Target, a thiol reductase thioredoxin from Oceanospirillaceae: MDNTDIRLSSNGHSYPQPLAVAWFSARWCAPCKQLAPIIDRIKSAYQDRLHIEKIDVDDQPELAAEFGVRAVPTLVLISRKKVLSFTVGATPYSELSQWIDRYLDESGN

Starting nanobody, numbered sequentially along the chain: DVQLQESGGGLVQAGGSLRLSCAASGSFEDMLIVGWWRQAPGKEREFVARINEDGEKKLADSVKGRFTISIDSAENTLALQMNRLKPEDTAVYYCFAFDLKSYWGQGTQVTVSS

In silico complex, binder last:
Amino acid sequence: MDNTDIRLSSNGHSYPQPLAVAWFSARWCAPCKQLAPIIDRIKSAYQDRLHIEKIDVDDQPELAAEFGVRAVPTLVLISRKKVLSFTVGATPYSELSQWIDRYLDESGN
Amino acid sequence: DVQLQESGGGLVQAGGSLRLSCAASGSFEDMLIVGWWRQAPGKEREFVARINEDGEKKLADSVKGRFTISIDSAENTLALQMNRLKPEDTAVYYCFAFDLKSYWGQGTQVTVSS
Repeated sequence: MDNTDIRLSSNGHSYPQPLAVAWFSARWCAPCKQLAPIIDRIKSAYQDRLHIEKIDVDDQPELAAEFGVRAVPTLVLISRKKVLSFTVGATPYSELSQWIDRYLDESGN
Repeated sequence: DVQLQESGGGLVQAGGSLRLSCAASGSFEDMLIVGWWRQAPGKEREFVARINEDGEKKLADSVKGRFTISIDSAENTLALQMNRLKPEDTAVYYCFAFDLKSYWGQGTQVTVSS
């Protein structure tokens, strides 16, 4: 069941339609370290079209709980104060890129 | 970007009260999450209190019944009322806001003497 009704976030802070990824990680998490260079490639490829915010679940466990994060690494895709999607585990670059493109204004397909 | 500026920290004796305030360049009521975290010397930063998009409040167990979090819509400030302070509450307190990015204030020191 996909809840993509943007109108549900009408009281949100408005940016020029950027996507954000909340990247939940932990210092003890080996798959998170595997994901780091992939995230760096994503940052380079998407630049100002995507913001990535790394969140350490031990530093901010309540923020992790708010997004329903139960495992690390977890990436949560957010736009206009709405969670659009999430993925768990170390994800290859091509899969991650396709996932993000699904939600960019320009990605059509 | 949103700028966050804390105030209200200081030195207080155990059992006393302080009120922390955080001003923002953007509206707090437009954020996904706003709140307070703290970091004591030699410890990891820890959750204190937050208000989510639906207006629901949550406080850490260690401060329930003593701390209250609120947004003053007229002044656009996020407040933390801290009562019955204990030496264990000594920390730098950080204002936090989240909407597509994480925004942190620079922190305000709270020191509770016994």

The site on the target spanned a helical stretch (Glu62, Leu63, Glu66, Phe67), strand residues (Ala20, Val21, Ala22, His51, Glu53, Ile55, Ile78) and loop residues (Ser10, Gly12, His13, Ser14, Tyr15, Gln60, Lys81). All structures were computed, and every statement about binding is a prediction from a modeled interface, not a measurement. The starting nanobody had no reliable placement on the target.

The first candidate changed asparagine 52 to glutamine in CDR2, and aspartate 99 to glutamate and tyrosine 103 to arginine in CDR3. Predicted binding was weaker. Neither design docked convincingly, so no contacts could explain the decline.

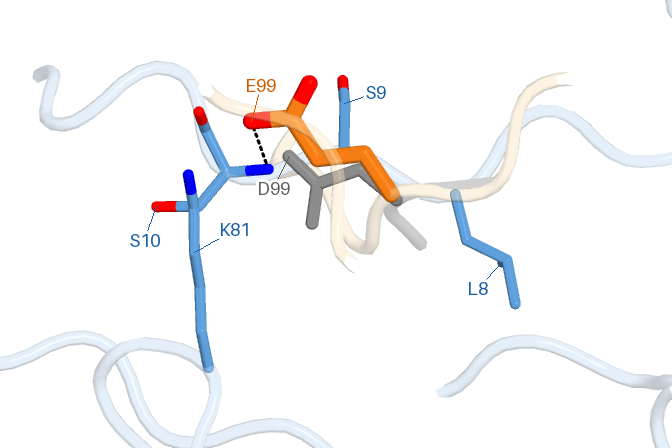
Aspartate 99 to glutamate near target Leu8, Ser9, Ser10 and Lys81, with the old binder overlaid on the new pose (old side chain gray, new orange, target residues blue). Here and below, any dashes link polar atoms that lie close in one sampled model; the text follows the consensus of the predictions, so the two can differ.

Mutating lysine 101 to arginine in CDR3 left predicted binding about the same. The positive charge was preserved, and the placement remained uncertain.

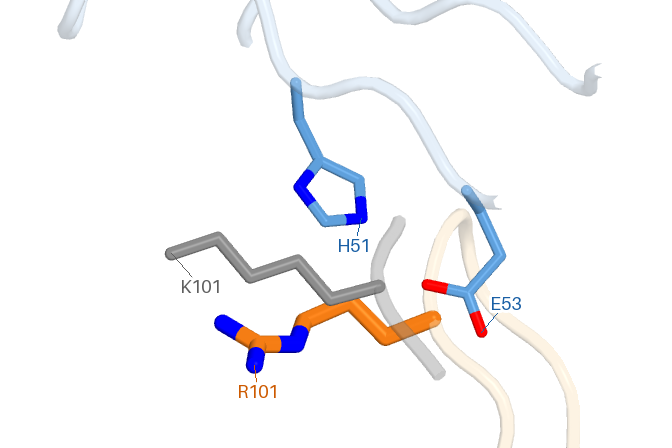
Lysine 101 to arginine, with target His51 and Glu53.

Lysine 101 to leucine, paired with serine 102 to isoleucine, weakened predicted binding. CDR3 lost a charge and became more hydrophobic without finding a dependable seat.

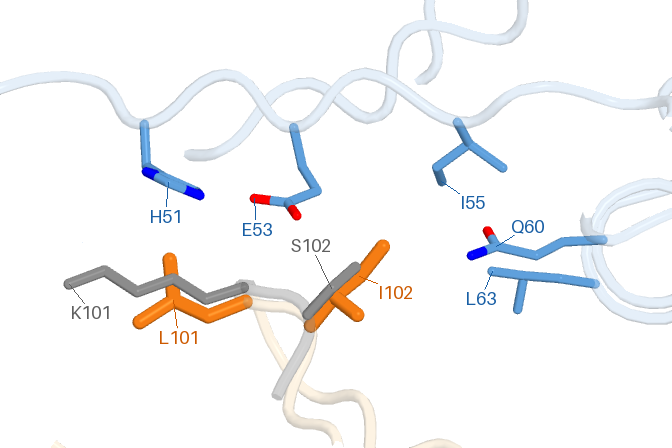
Lysine 101 to leucine and serine 102 to isoleucine, with target His51, Glu53, Gln60 and Leu63.

The next candidate combined aspartate 99 to glutamine, lysine 101 to tyrosine and serine 102 to asparagine, and was predicted to bind more weakly. These neutral polar groups could form hydrogen bonds, but no defined interface emerged.

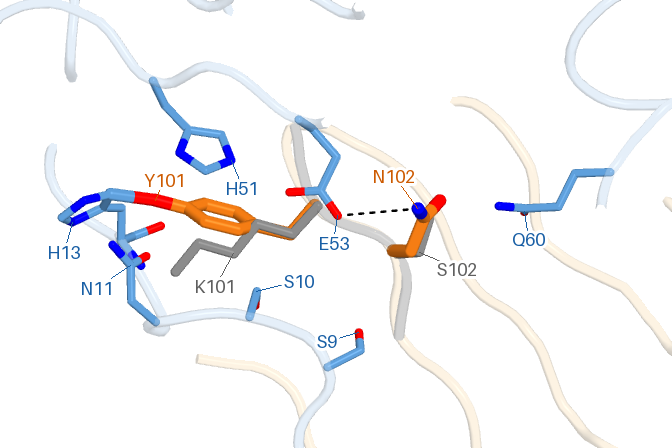
Lysine 101 to tyrosine and serine 102 to asparagine, overlaid near target His13, His51, Glu53 and Gln60.

With leucine 32 to glutamine in CDR1 and arginine 50 to aspartate in CDR2, predicted binding was weaker. One mutation removed a hydrophobic side chain and the other reversed a charge; without a trustworthy pose, their effects could not be separated.

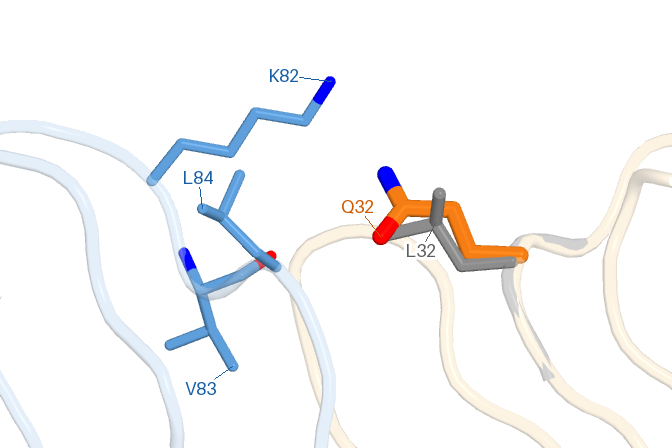
Leucine 32 to glutamine, overlaid near target Lys82, Val83 and Leu84.

Serine 102 to aspartate alone gave weaker predicted binding. An added negative charge may have suited this acid-bearing site poorly, though there were no reliable contacts to check.

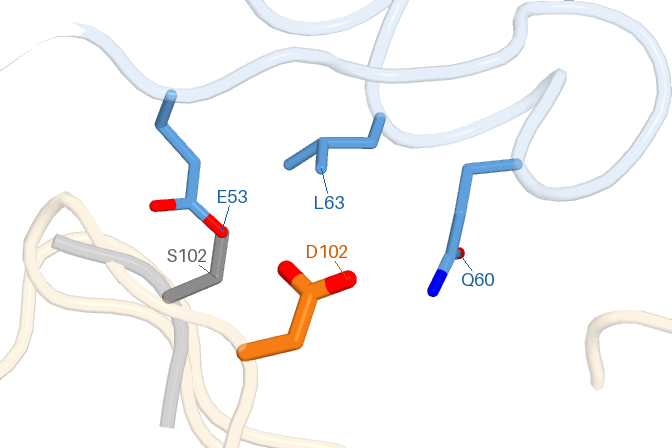
Serine 102 to aspartate, with target Glu53, Gln60 and Leu63.

Shortening leucine 32 to alanine weakened predicted binding too. The binder was still unplaced, but the result suggested that leucine's hydrophobic bulk was useful.

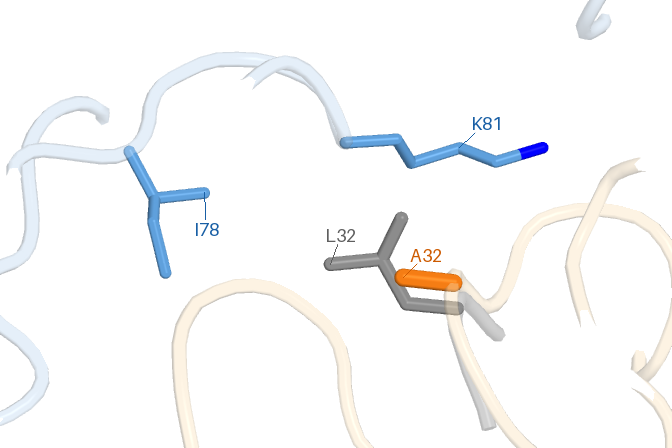
Leucine 32 to alanine, with target Ile78 and Lys81.

Lysine 101 to arginine, serine 102 to proline and tyrosine 103 to glutamate together made little difference to predicted binding. A stiffer backbone and an extra acid did not settle the pose, and the starting nanobody remained the best design so far.

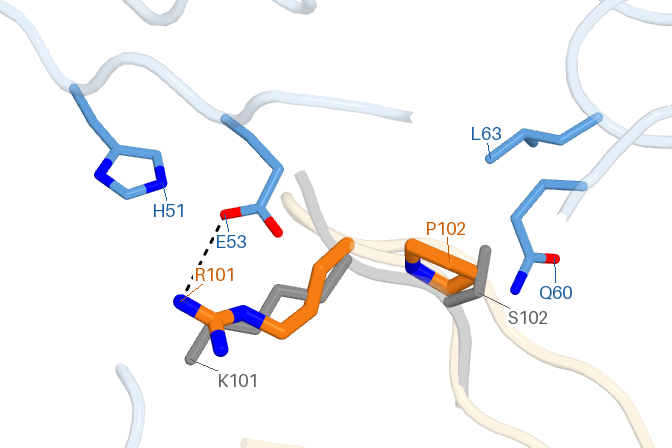
Lysine 101 to arginine and serine 102 to proline, overlaid near target His51, Glu53, Gln60 and Leu63.

Mutating the binder's glutamate 53 to tyrosine, in CDR2, made predicted binding far stronger. A well-defined pose appeared, with Tyr53 hydrogen-bonded to the backbone of target Glu66 and resting against target Phe67 and Val83. A ring that could cover hydrophobic surface while offering a hydroxyl probably helped establish this arrangement. Elsewhere, binder Phe98 lay against target Ile55, Leu63 and Phe67, and binder Arg50 formed a salt bridge with Glu66. This became the best design so far.

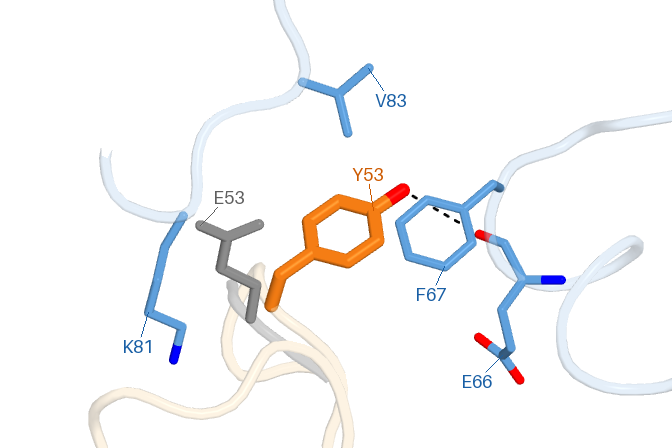
Glutamate 53 to tyrosine, overlaid near target Glu66, Phe67, Lys81 and Val83.

On that background came asparagine 52 to valine, phenylalanine 96 to valine and phenylalanine 98 to tyrosine. Predicted binding was far weaker, and the defined pose was lost. Binder Asn52 had only grazed target Glu66, while Phe96 had leaned on target Gln60. Adding a hydroxyl to Phe98 in its hydrophobic patch may have been costly, but any of the mutations could have contributed.

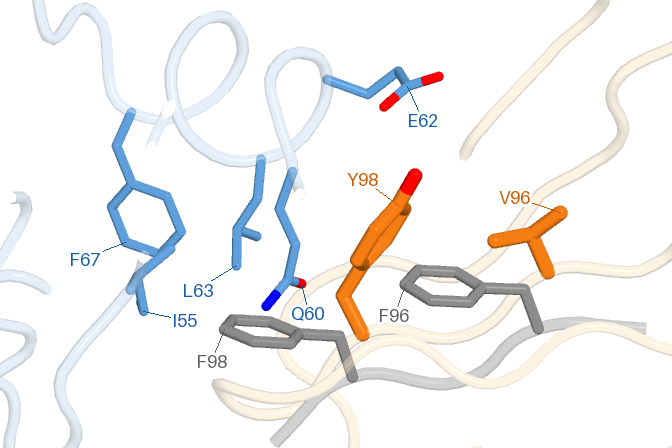
Phenylalanine 96 to valine and phenylalanine 98 to tyrosine, with target Ile55, Gln60, Leu63 and Phe67.

Leucine 100 to valine in CDR3 left predicted binding essentially unchanged. Leucine had touched target Tyr15, Ala22 and Glu53; in a shifted pose, the shorter valine sat against Ala20, Ala22, His51 and Ile78. Binder Asp30 and Lys58 gained salt bridges to target Lys81 and Glu62, respectively, and binder Asn52 hydrogen-bonded to Glu66. However, binder Leu32 and Tyr53 left Phe67, and Met31 lost its backbone hydrogen bond to Lys81. Gains and losses apparently balanced, and the mutation was set aside.

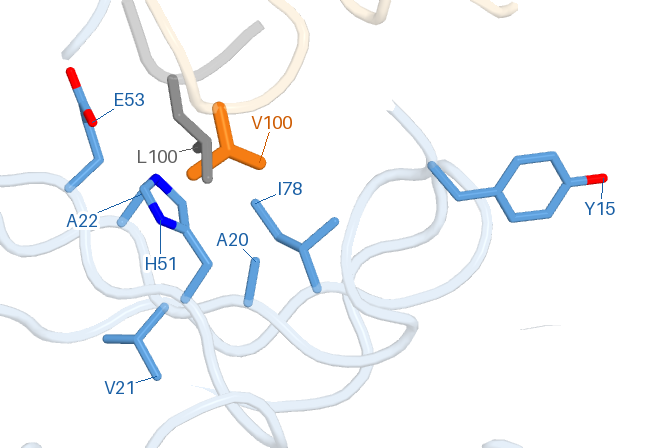
Leucine 100 to valine, with target Tyr15, Ala20, Ala22, His51, Glu53 and Ile78.

Another candidate carried tyrosine 53 to phenylalanine, phenylalanine 96 to leucine and aspartate 99 to phenylalanine. Predicted binding became much weaker, with no credible placement left. The mutations removed the hydroxyl of binder Tyr53, the ring that met target Gln60, and the aspartate that had hydrogen-bonded to target His13. Losing polar anchors was a plausible cause, though none was tested alone.

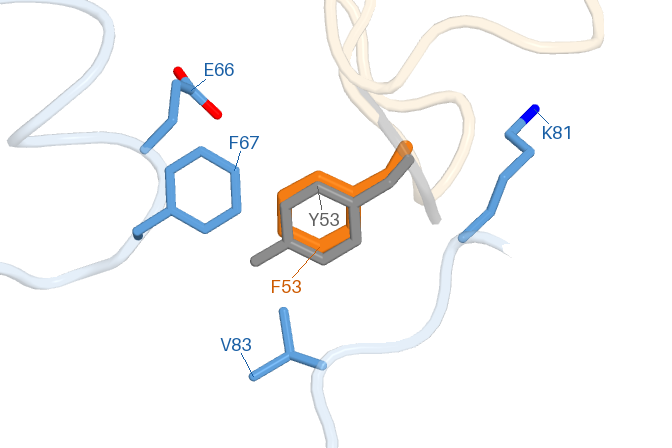
Tyrosine 53 to phenylalanine, with target Glu66, Phe67, Lys81 and Val83.

Serine 27 to aspartate in CDR1, together with serine 102 to proline, produced weaker predicted binding and an uncertain pose. Binder Ser27 had just brushed target Leu8, whereas Ser102 had hydrogen-bonded to target Gln60. Proline lacks serine's hydroxyl and restricts the backbone, which may have mattered once CDR3 had a seat to lose.

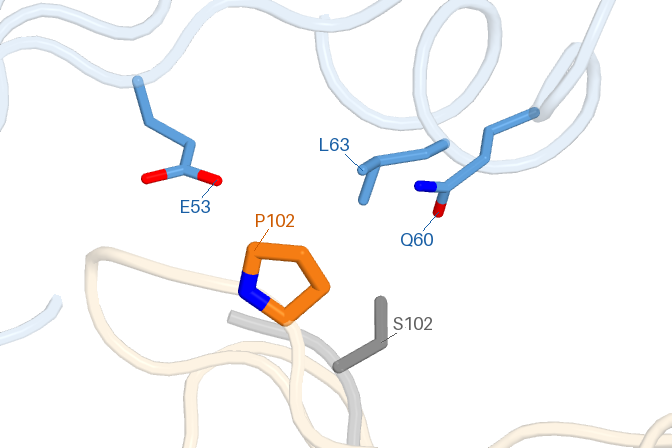
Serine 102 to proline, with target Glu53, Gln60 and Leu63.

Arginine 50 to lysine, asparagine 52 to tyrosine and lysine 101 to serine left predicted binding far weaker. The pose dissolved, taking with it the salt bridge from binder Arg50 to target Glu66 and the contact of binder Lys101 with target Glu53. Lysine may not have reproduced arginine's geometry, tyrosine may have crowded Glu66, or serine may have been too short to reach Glu53.

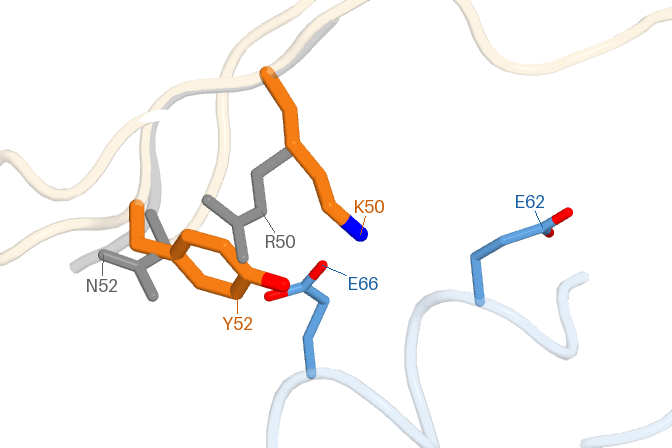
Arginine 50 to lysine and asparagine 52 to tyrosine, laid onto the earlier pose beside target Glu62 and Glu66.

For phenylalanine 98 to tyrosine, aspartate 99 to valine and tyrosine 103 to threonine, the prediction was much weaker binding. Binder Tyr103 had been only marginally in contact with target Ser14, but valine could not replace the hydrogen bond of Asp99 to target His13. Both candidates bearing Tyr98 lost their pose, which suggested, without isolating the effect, that the hydrophobic patch disfavored a hydroxyl.

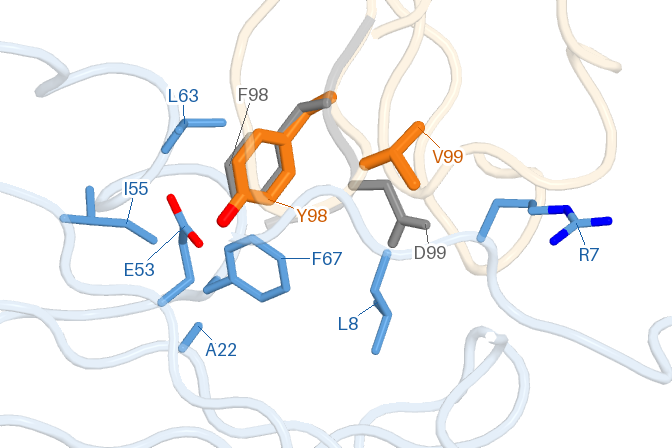
Phenylalanine 98 to tyrosine and aspartate 99 to valine, with target Arg7, Leu8, Ile55, Leu63 and Phe67.

Leucine 100 to valine was then paired with glycine 26 to valine in CDR1, and predicted binding was stronger. Binder Val100 again traded target Tyr15 and Glu53 for Ala20 and Ile78, keeping Ala22. Binder Lys58 gained a salt bridge to target Glu62, Asp99 a hydrogen bond to Ser14, and Lys101 contact with His51. Meanwhile, binder Tyr53 left Phe67 and Val83 and lay against Lys81, to which Met31 no longer hydrogen-bonded.

Since Val100 alone had made little difference, Val26 appeared to matter, at least in combination. The contacts did not explain why: glycine had skimmed target Leu8, and valine made no lasting contact. It may have restrained CDR1. Both mutations entered the best design so far.

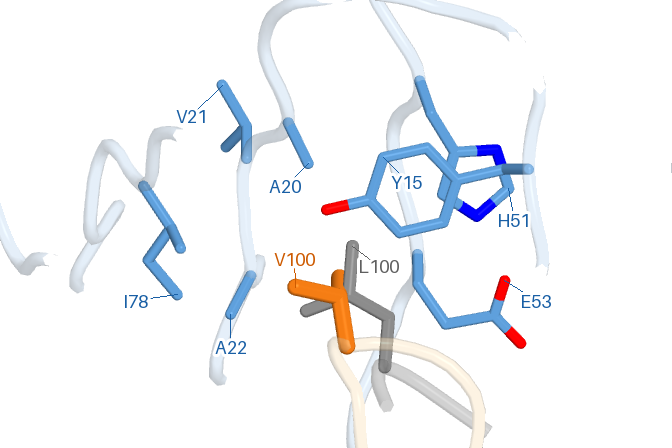
Leucine 100 to valine, with target Tyr15, Ala20, Ala22, Glu53 and Ile78.

Onto this design went tyrosine 53 to aspartate, phenylalanine 96 to methionine and serine 102 to isoleucine. The candidate was predicted to bind more strongly, and all three were kept. The pose shifted, and binder Asp53 added a salt bridge to target Lys81, which tyrosine had merely rested against. Binder Ile102 fitted against target Gln60 and Leu63, which serine had scarcely reached, while Met96 gave up phenylalanine's contact with Gln60 and only grazed Leu63. Charge pairing and closer packing probably helped, but no single mutation could be credited. An acid at 53 and isoleucine at 102 had both appeared in poorly placed designs, so their value seemed to depend on context.

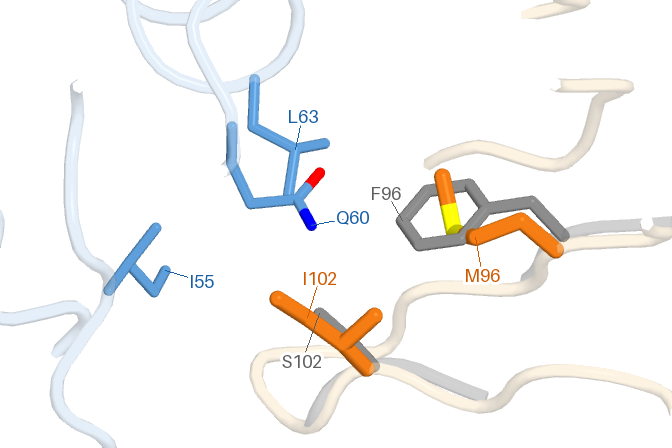
Phenylalanine 96 to methionine and serine 102 to isoleucine, with target Ile55, Gln60 and Leu63.

This was the best design overall, with a confidently modeled interface and far stronger predicted binding than the start, from which it differed by Val26, Asp53, Met96, Val100 and Ile102.

Final nanobody: DVQLQESGGGLVQAGGSLRLSCAASVSFEDMLIVGWWRQAPGKEREFVARINDDGEKKLADSVKGRFTISIDSAENTLALQMNRLKPEDTAVYYCMAFDVKIYWGQGTQVTVSS

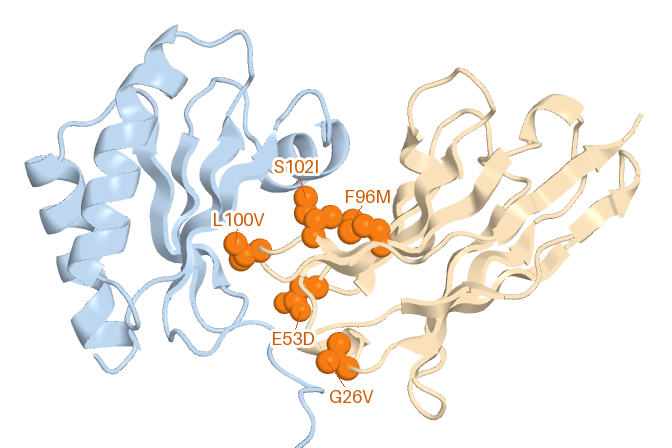
The whole final complex, with the target pale blue, the binder pale orange and side chains that differ from the start as orange spheres.

Taken together, the predictions favored a hydrophobic center supplied mainly by CDR3: phenylalanine at binder position 98 against target Ile55, Leu63 and Phe67, a compact aliphatic residue at 100 against Ala20, Ala22 and Ile78, and isoleucine at 102 against Gln60 and Leu63. In CDR1, Leu32 covered target Ile78 and Lys81, and Ile33 met Leu63 and Glu66.

Around that center, the models favored matching charges and hydrogen bonds: binder Arg50 and Asn52 for target Glu66, Lys58 for Glu62, Lys101 beside His51 and Glu53, and Asp99 and Tyr103 for Ser14. Binder position 53 suited tyrosine when it faced Phe67, and aspartate when it faced Lys81.

The predictions argued against alanine at binder position 32 and aspartate at 102, each tested alone before a pose had formed. More tentatively, because these came in combinations, they disfavored tyrosine at 98, hydrophobic residues at 99, proline at 102 in a docked loop, and replacing Arg50 or Asn52.